# A nanobody against a lipoyl-binding domain

The starting design is a nanobody of 114 residues that sits across a patch of strands and loops on a lipoyl-binding domain-containing protein from an Elusimicrobiota bacterium. All structures and outcomes here are predictions, with no measured affinities behind them.

Target sequence: MRLNEINDINKWFNESDLIELGFKKGDFKFNFVKAGENSGGVKISSNLISVNSPGVGIFNFSKKGKSVVIKEGSAVKKGDVLGYVRVLNKDVEVTSPVSGKIKVISVDDGSVVEYAQLLFIIE

Starting nanobody: QVQLQESGGGLVQAGGSLRLSCAASGSSIRNDLAGWYRQAPGKQREFVAISYKTQTNSAGSVKGRFTISRDNAKNTVYLQMNSLEPEDTAVYYCNVDDGDGLYWGQGTQVTVSA

The predicted pose of the binder on its target:
């Protein structure tokens, strides 16, 4: 999901009478909620960001000389390395695009992954 | 060091089948990432299929038609190509990534006529 697409949706939402808008495209989901006194008190769902494989190869959480210790619930910062995909003998870092928490880990260590395969969901 | 030799290419009519072989020598490839890639004239080399131990995957454009497999006793990787289409015409390359290096074969031509 591109940033300009999110911004366009947000602009439309802010100009509307809606209190809440949910959006889902593939594995990507987010909610916009306007502040309101009578919104009902229902907890706003988090903004979920998918992290996908940069290529075809073998995924690992760690590589030689570097250890990545993460699990569901772990806090991460933008740019933190979550793992590696070895693509044509090169280790490509898989990084978090946002600060948040790991909500889902959708990949096993040592598994074969394809381009754009879901690896993590950050909340 | 691993040396790779592809074979099994040729001319085939649309709807036909071919089986490509990639014979490895120099070292066992049983624990290595092996793959098939292809390059059509004027296009970039593209992913076709990979195998790592018992796991396999293939490009969406060939999924269901092409199957990668291994025979570790023969130190050989195969690509079974079924329901061939003219768009599958390309030079097919195998490769092996053993963690220390990336090795390619010389390629084998596959030509699919209408």
């Amino acid at each position: 999901m591109r940033l300009n697409e999110i911004n366009d949706i947000n602009k439309w939402f802010n100009e509307s009478d809606l209190i809440e808008l949910g959006f889902k495209k593939g594995d990507f989901k987010f909610n916009f909620v306007k502040a309101g006194e009578n919104s009902g008190g229902v907890k706003i769902s988090s903004n979920l960001i998918s992290v996908n494989s940069p290529g075809v190869g073998i995924f690992n959480f760690s590589k030689k000389g570097k250890s990545v210790v993460i699990k569901e619930g772990s806090a991460v910062k933008k740019g933190d390395v979550l793992g590696y995909v070895r693509v044509l003998n090169k280790d490509v870092e898989v990084t978090s695009p946002v600060s948040g928490k790991i909500k889902v880990i959708s990949v096993d260590d040592g598994s074969v992954v394809e381009y754009a395969q879901l690896l993590f969901i950050i909340e | 060091q691993v040396q790779l030799q592809e074979s099994g290419g040729g001319l085939v009519q649309a709807g036909g089948s071919l089986r490509l072989s990639c014979a490895a020598s120099g070292s066992s490839i049983r624990n290595d990432l092996a793959g098939w890639y292809r390059q059509a004239p004027g296009k970039q080399r593209e992913f076709v299929a990979i195998s790592y131990k018992t796991q396999t995957n293939s490009a969406g454009s060939v999924k269901g038609r092409f199957t990668i497999s291994r025979d570790n006793a023969k130190n050989t990787v195969y690509l079974q190509m079924n329901s061939l289409e003219p768009e599958d015409t390309a030079v097919y390359y195998c490769n092996v990534d053993d963690g220390d290096g990336l090795y390619w074969g010389q390629g084998t031509q596959v030509t699919v006529s209408a």

Residues are numbered sequentially along each chain, not by an antibody scheme. In the binder's CDR2, I50 lies against target V56, Y52 covers target I58 and V112, and Q55 hydrogen-bonds to the backbone of target G110 and V112. L33, in CDR1, also meets target I58.

CDR3 engages target R86, L88 and N89, with binder D97 forming a salt bridge to the arginine and hydrogen bonds to the asparagine. From the framework, Y37 and W104 rest on target L88, F47 rests on target V56, and K63 pairs with target E114.

Each candidate is made from the incumbent, the best design so far, and compared with it. All edits are in the binder.

## CDR2 and the strand around target V112

Problem: What does N57A, in CDR2, do to the starting design?

Solution: The calculation favors it. Binder N57 only grazes target V112, V113 and E114, whereas alanine settles against E114. The amide makes no hydrogen bond to the target, so a compact nonpolar group probably fits more easily. N57A enters the incumbent.

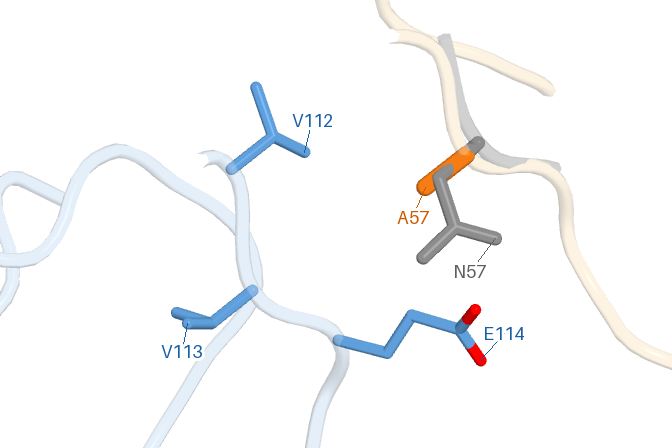
N57A beside target V112, V113 and E114, with the old side chain gray, the new one orange and target residues blue. Only one of the repeated predictions is pictured each time, with dashes for its possible hydrogen bonds; some don't hold up in repeat predictions, and the text doesn't count them.

Problem: How does Y52N, also in CDR2, fare?

Solution: It scores far below the incumbent and is dropped. Asparagine still reaches target I58 and V112 and adds a hydrogen bond to the backbone of target G110. However, binder I50 leaves target V112, D97 loses a hydrogen bond to target N89, and the backbone of binder G99 switches from target N89 to R86. A small amide seems a poor substitute for an aromatic ring over these branched hydrophobic residues.

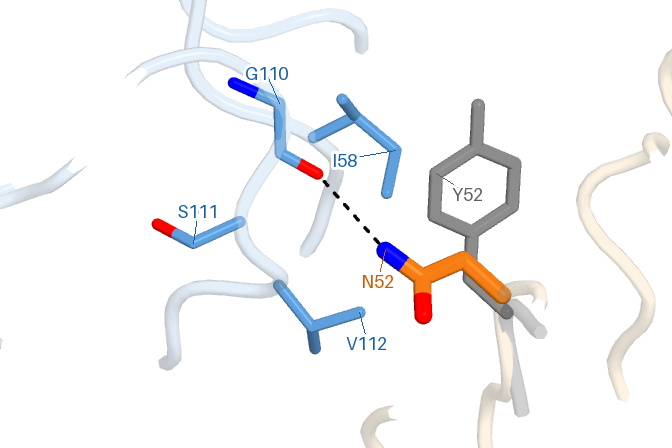
Y52N with target I58, G110, S111 and V112.

## CDR3 and the loops beside it

Problem: What follows from S58Y in CDR2 together with N95F, G99V and G101D in CDR3?

Solution: The predicted effect is positive, and all four edits are carried forward. Binder N95 hardly reaches target L88, while phenylalanine packs against it, a plausible source of the gain. Binder V99 keeps the backbone hydrogen bond to target N89, D101 stays marginal, and L102 packs against N89. Binder Y58 has no lasting target contact, where serine brushed E114. No edit is tested alone, so the credit belongs to the set.

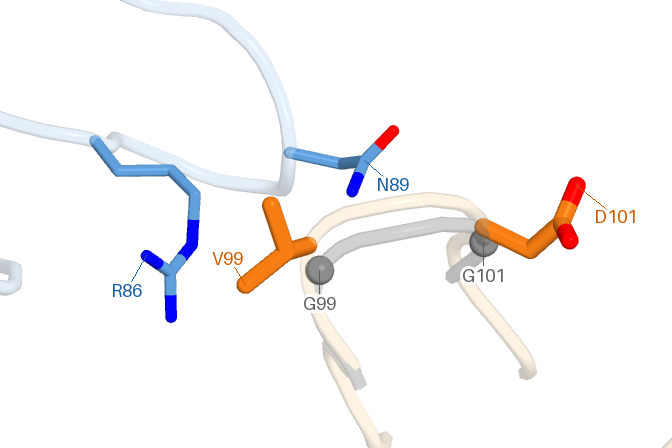
G99V and G101D near target R86 and N89.

Problem: How do I50W and A57Y in CDR2 combine with D97T and L102N in CDR3?

Solution: This candidate is strongly disfavored, and the incumbent stands. No reliable pose emerges, so only the old contacts are known. Larger rings may crowd the places where binder I50 meets target V56 and V112 and A57 meets target E114. Threonine lacks the charge that pairs D97 with target R86, and asparagine is more polar than the leucine on target L88. Any of these could contribute.

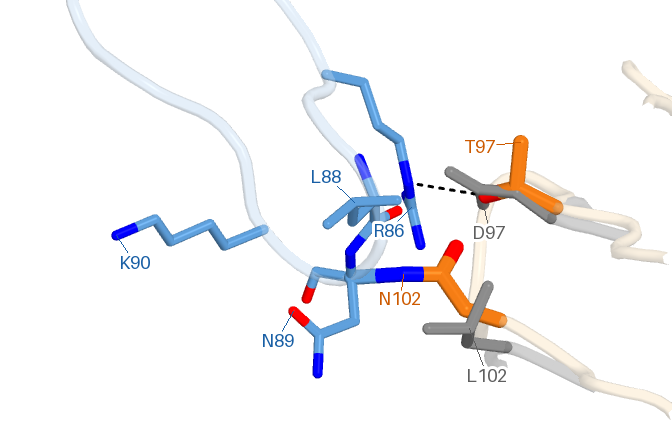
D97T and L102N with target R86, L88, N89 and K90.

Problem: What happens with L33R in CDR1, Y52K in CDR2, and D97G and L102F in CDR3?

Solution: The predicted effect is sharply negative, and none is kept. The binder cannot be placed with confidence. The edits put positive charges where binder L33 and Y52 covered hydrophobic target I58, delete the side chain that held target R86 and N89, and enlarge the residue on target L88. Their separate costs are unknown.

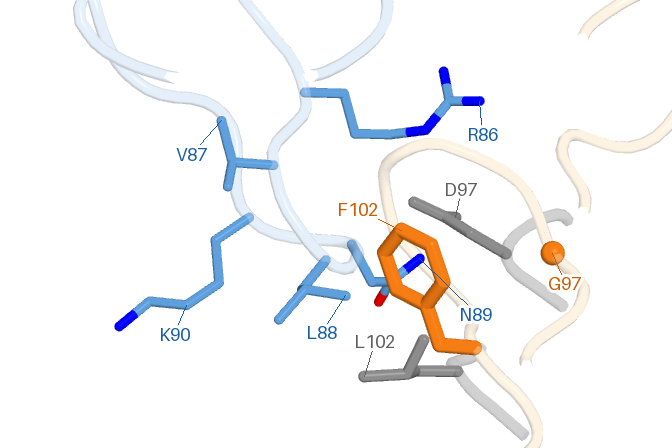
L102F and D97G, laid onto the incumbent's pose, with target R86, V87, L88, N89 and K90.

## The edge of CDR3 at target N89

Problem: What does lengthening a CDR3 acid through D101E do?

Solution: The candidate scores about level with the incumbent, which stays. Like aspartate, glutamate only skims target N89, so the extra reach finds no new partner.

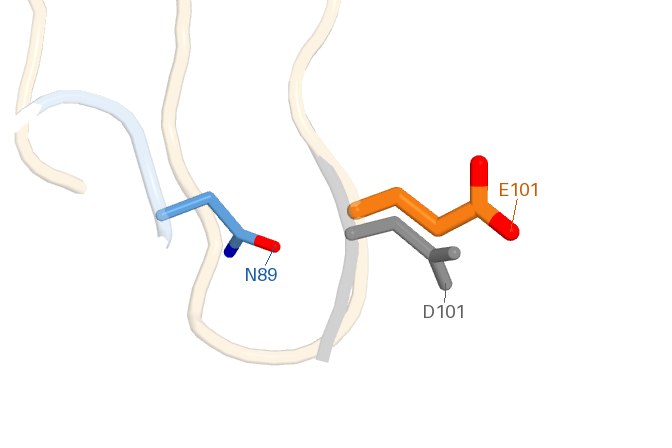
D101E near target N89.

Problem: And what about D101S, which removes the charge?

Solution: Again the predicted effect is neutral, and D101 remains. Serine is just as peripheral to target N89, suggesting that the charge here matters little.

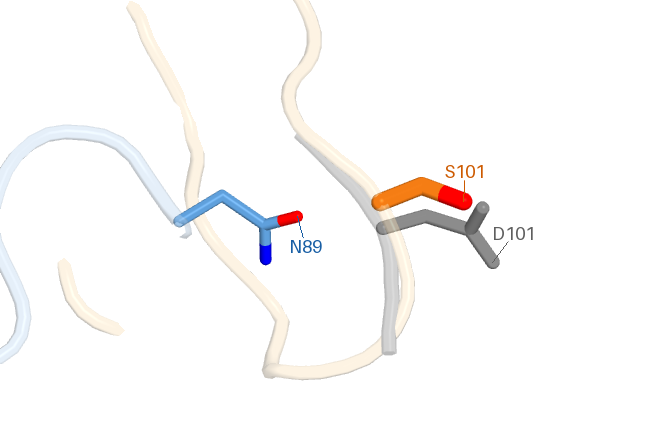
D101S near target N89.

## The hydrophobic contacts at target I58 and L88

Problem: How does a candidate with Y52K and A57P in CDR2 and F95Y and L102D in CDR3 compare?

Solution: It falls far below the incumbent and is set aside. Its pose is too uncertain to read. Charged residues replace binder Y52, which covered target I58 and V112, and L102, which lay on target L88 and N89; burying them could be costly. Proline may also constrain CDR2 near target E114, while tyrosine adds a hydroxyl to the ring that met target L88. The causes cannot be separated.

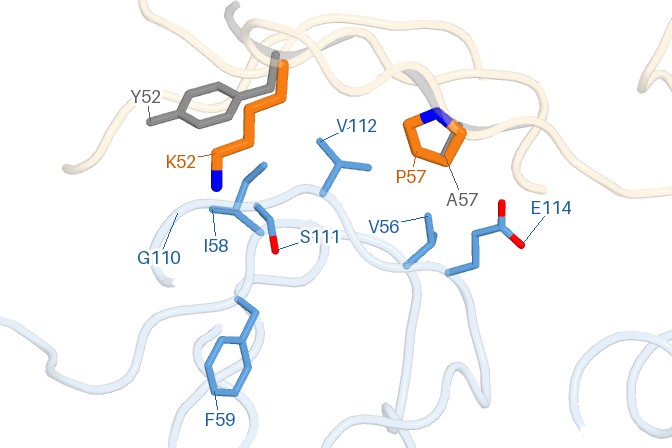
A57P and Y52K, laid onto the incumbent's pose, with target V56, I58, F59, G110, S111, V112 and E114.

Problem: What is the effect of L33F alone, in CDR1?

Solution: The calculation heavily disfavors it, so leucine stays. Phenylalanine still contacts target I58, but CDR3 changes: binder D97 loses its packing on target R86 and a hydrogen bond to N89, and the backbone of V99 trades target N89 for R86. The larger ring may be displacing the neighbouring loop.

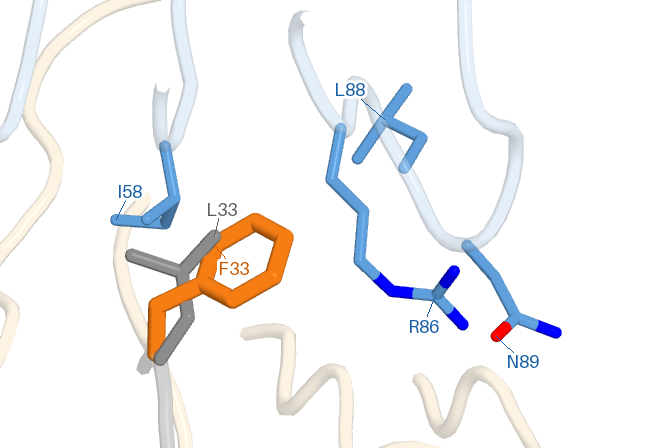
L33F with target I58, R86, L88 and N89.

## CDR2 beside target V113 and E114

Problem: What comes of A57L, in CDR2?

Solution: It scores above the incumbent and takes its place. Alanine packs only against target E114, while leucine extends to V113 too. The salt bridge between binder K63 and target E114 disappears, so the added nonpolar contact appears to outweigh that ion pair.

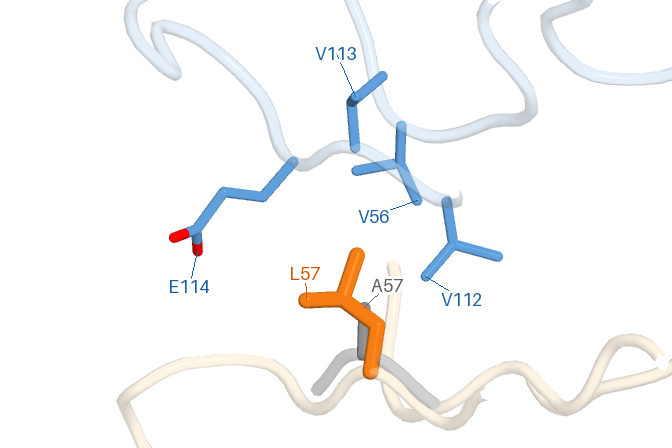
A57L with target V56, V112, V113 and E114.

Problem: How do L33F in CDR1, I50L and L57M in CDR2, and F95Y in CDR3 fare together?

Solution: Their predicted effect is strongly negative, and the incumbent is unchanged. Binder L50 keeps target V112 but loses V56, and M57 adds target V112 to its contacts. Binder F33 and Y95 still meet target I58 and L88, respectively. In CDR3, D97 and V99 lose hydrogen bonds to target N89, while the backbones of D98 and V99 bond to target R86. This resembles the shift with L33F alone, making that edit a suspect.

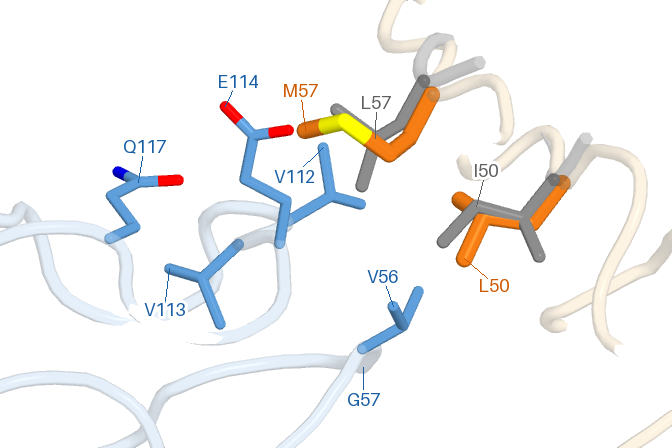
L57M and I50L with target V56, G57, V112, V113, E114 and Q117.

## CDR3 and CDR1 around target R86 and L88

Problem: What does F95Y, in CDR3, do by itself?

Solution: The calculation has no clear preference, and F95 is retained. Either ring packs against target L88, and the hydroxyl adds no bond to the target. This edit alone is therefore unlikely to explain the poor showing of earlier candidates carrying it.

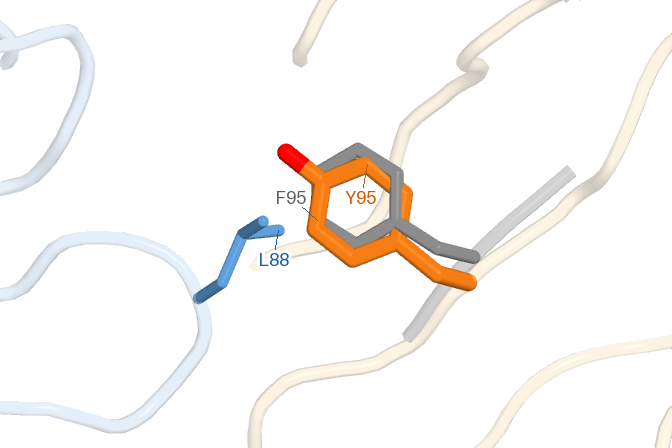
F95Y against target L88.

Problem: What results from K53G in CDR2 with V99G, D100T and L102D in CDR3?

Solution: The set scores well below the incumbent and is discarded. Binder D102 hydrogen-bonds to target N89 but gives up leucine's contact with L88. Binder G99 loses the backbone bond to N89, T100 makes one to target R86, and D97 loses packing and a hydrogen bond at N89. Binder position 53 has no stable target contact either way. The new polar bonds apparently do not repay the losses, though no single edit can be blamed.

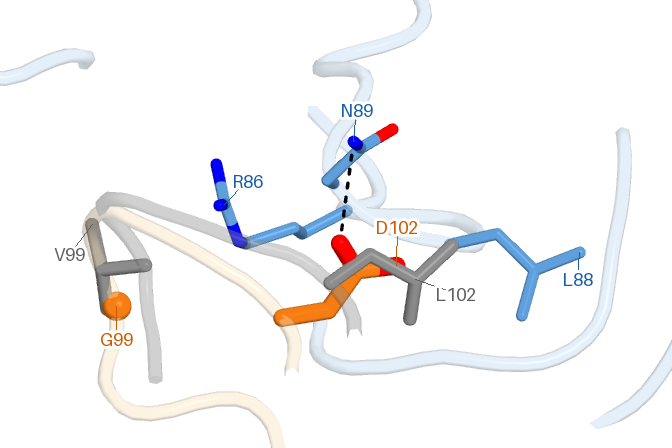
L102D and V99G with target R86, L88 and N89.

Problem: How does L33F behave now that the incumbent carries L57?

Solution: It is once more strongly disfavored and is not adopted. The ring touches target G57 as well as I58, while binder D97 again stops packing on target R86. This time the hydrogen bonds to target N89 survive. The contacts only partly explain so large a drop, but crowding remains plausible.

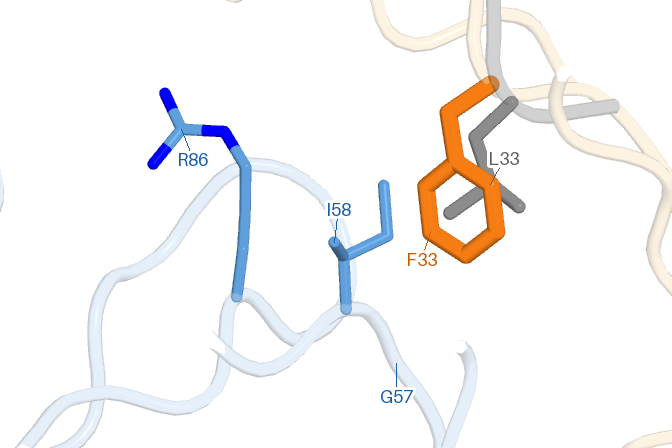
L33F with target G57, I58 and R86.

Problem: What does trimming a CDR3 side chain with D101A do?

Solution: The score is essentially unchanged, so the incumbent holds. Alanine, like the other residues tried here, makes only glancing contact with target N89. This position seems to lie outside the working interface.

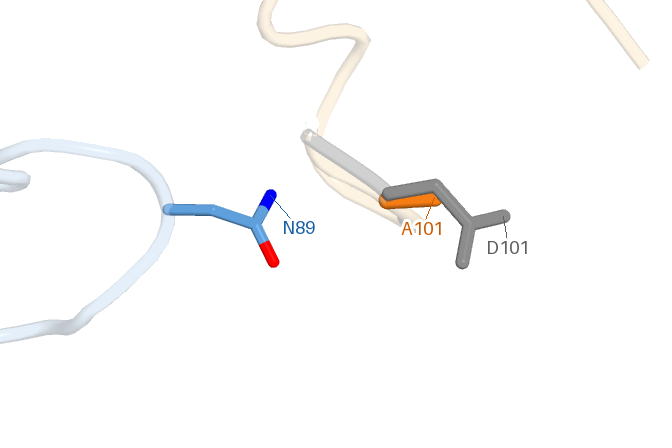
D101A near target N89.

## CDR2 and CDR3 across the site

Problem: What is predicted for Q55N and L57R in CDR2 with D97W and L102V in CDR3?

Solution: The effect is markedly negative, and the edits are left behind. No dependable pose is found. Asparagine may be too short for the bonds binder Q55 makes to the backbone of target G110 and V112, and arginine changes the nonpolar contact at target V113. Tryptophan cannot reproduce the salt bridge to target R86, and valine has less reach toward target L88. These remain unseparated possibilities.

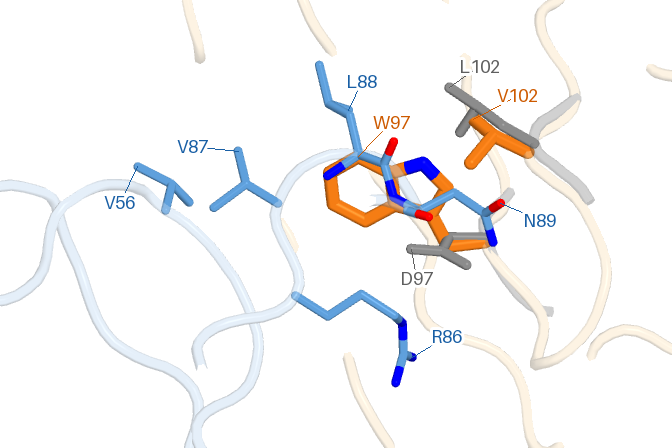
D97W and L102V, laid onto the incumbent's pose, with target V56, R86, V87, L88 and N89.

Problem: How do Y52H, L57S and Y58H in CDR2 fare with V99F in CDR3?

Solution: The candidate lands far below the incumbent, which is kept. Binder H52 holds target I58 but loses V112, S57 only brushes target V112 and E114, and H58 finds no steady partner. Binder F99 packs on target I58 and R86, with its backbone bond moving from N89 to R86. Binder Q55 loses its bond to target G110 and D97 loses one to target N89, although K63 regains its salt bridge with target E114. Thinner CDR2 packing and a shifted CDR3 may both contribute.

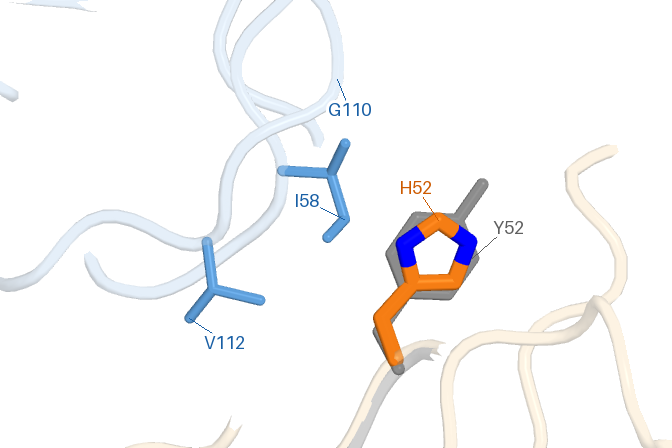
Y52H with target I58, G110 and V112.

## What this target wants

The best design overall carries N57L, S58Y, N95F, G99V and G101D relative to the start. It scores far above the starting nanobody, and its interface is predicted with confidence.

Final nanobody: QVQLQESGGGLVQAGGSLRLSCAASGSSIRNDLAGWYRQAPGKQREFVAISYKTQTLYAGSVKGRFTISRDNAKNTVYLQMNSLEPEDTAVYYCFVDDVDDLYWGQGTQVTVSA

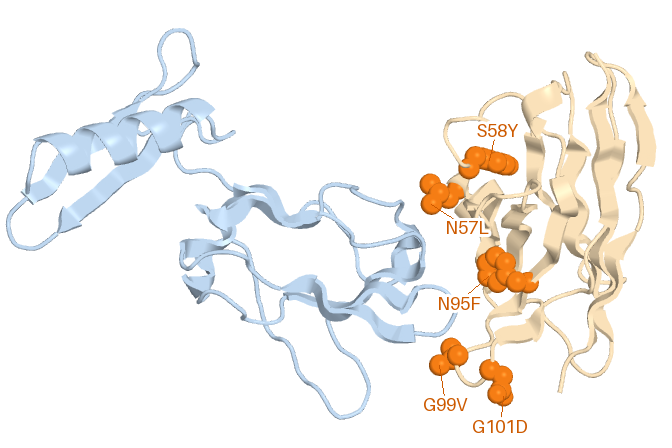
The final complex, with the target pale blue, the binder pale orange and side chains that differ from the start as orange spheres.

The predictions favor well-fitted hydrophobic cover for target V56, I58 and V112, supplied by binder L33, F47, I50 and Y52. Leucine is preferred at binder 57, reaching target V113 and E114 even at the expense of the K63 salt bridge. Target L88 is covered by binder Y37, L102, W104 and an aromatic residue at 95, where phenylalanine and tyrosine do about equally well.

The favored designs also keep their polar anchors: binder Q55 on the backbone of target G110 and V112, D97 on target R86 and N89, and the backbone of binder 99 on N89. Q55 and D97 are only edited alongside other residues, so their importance is inferred. Binder 101 accepts aspartate, glutamate, serine or alanine.

The calculations argue most directly against phenylalanine at binder 33 and asparagine at 52. More tentatively, they discourage charges on the hydrophobic contacts and edits that move CDR3's backbone bonding from target N89 to R86.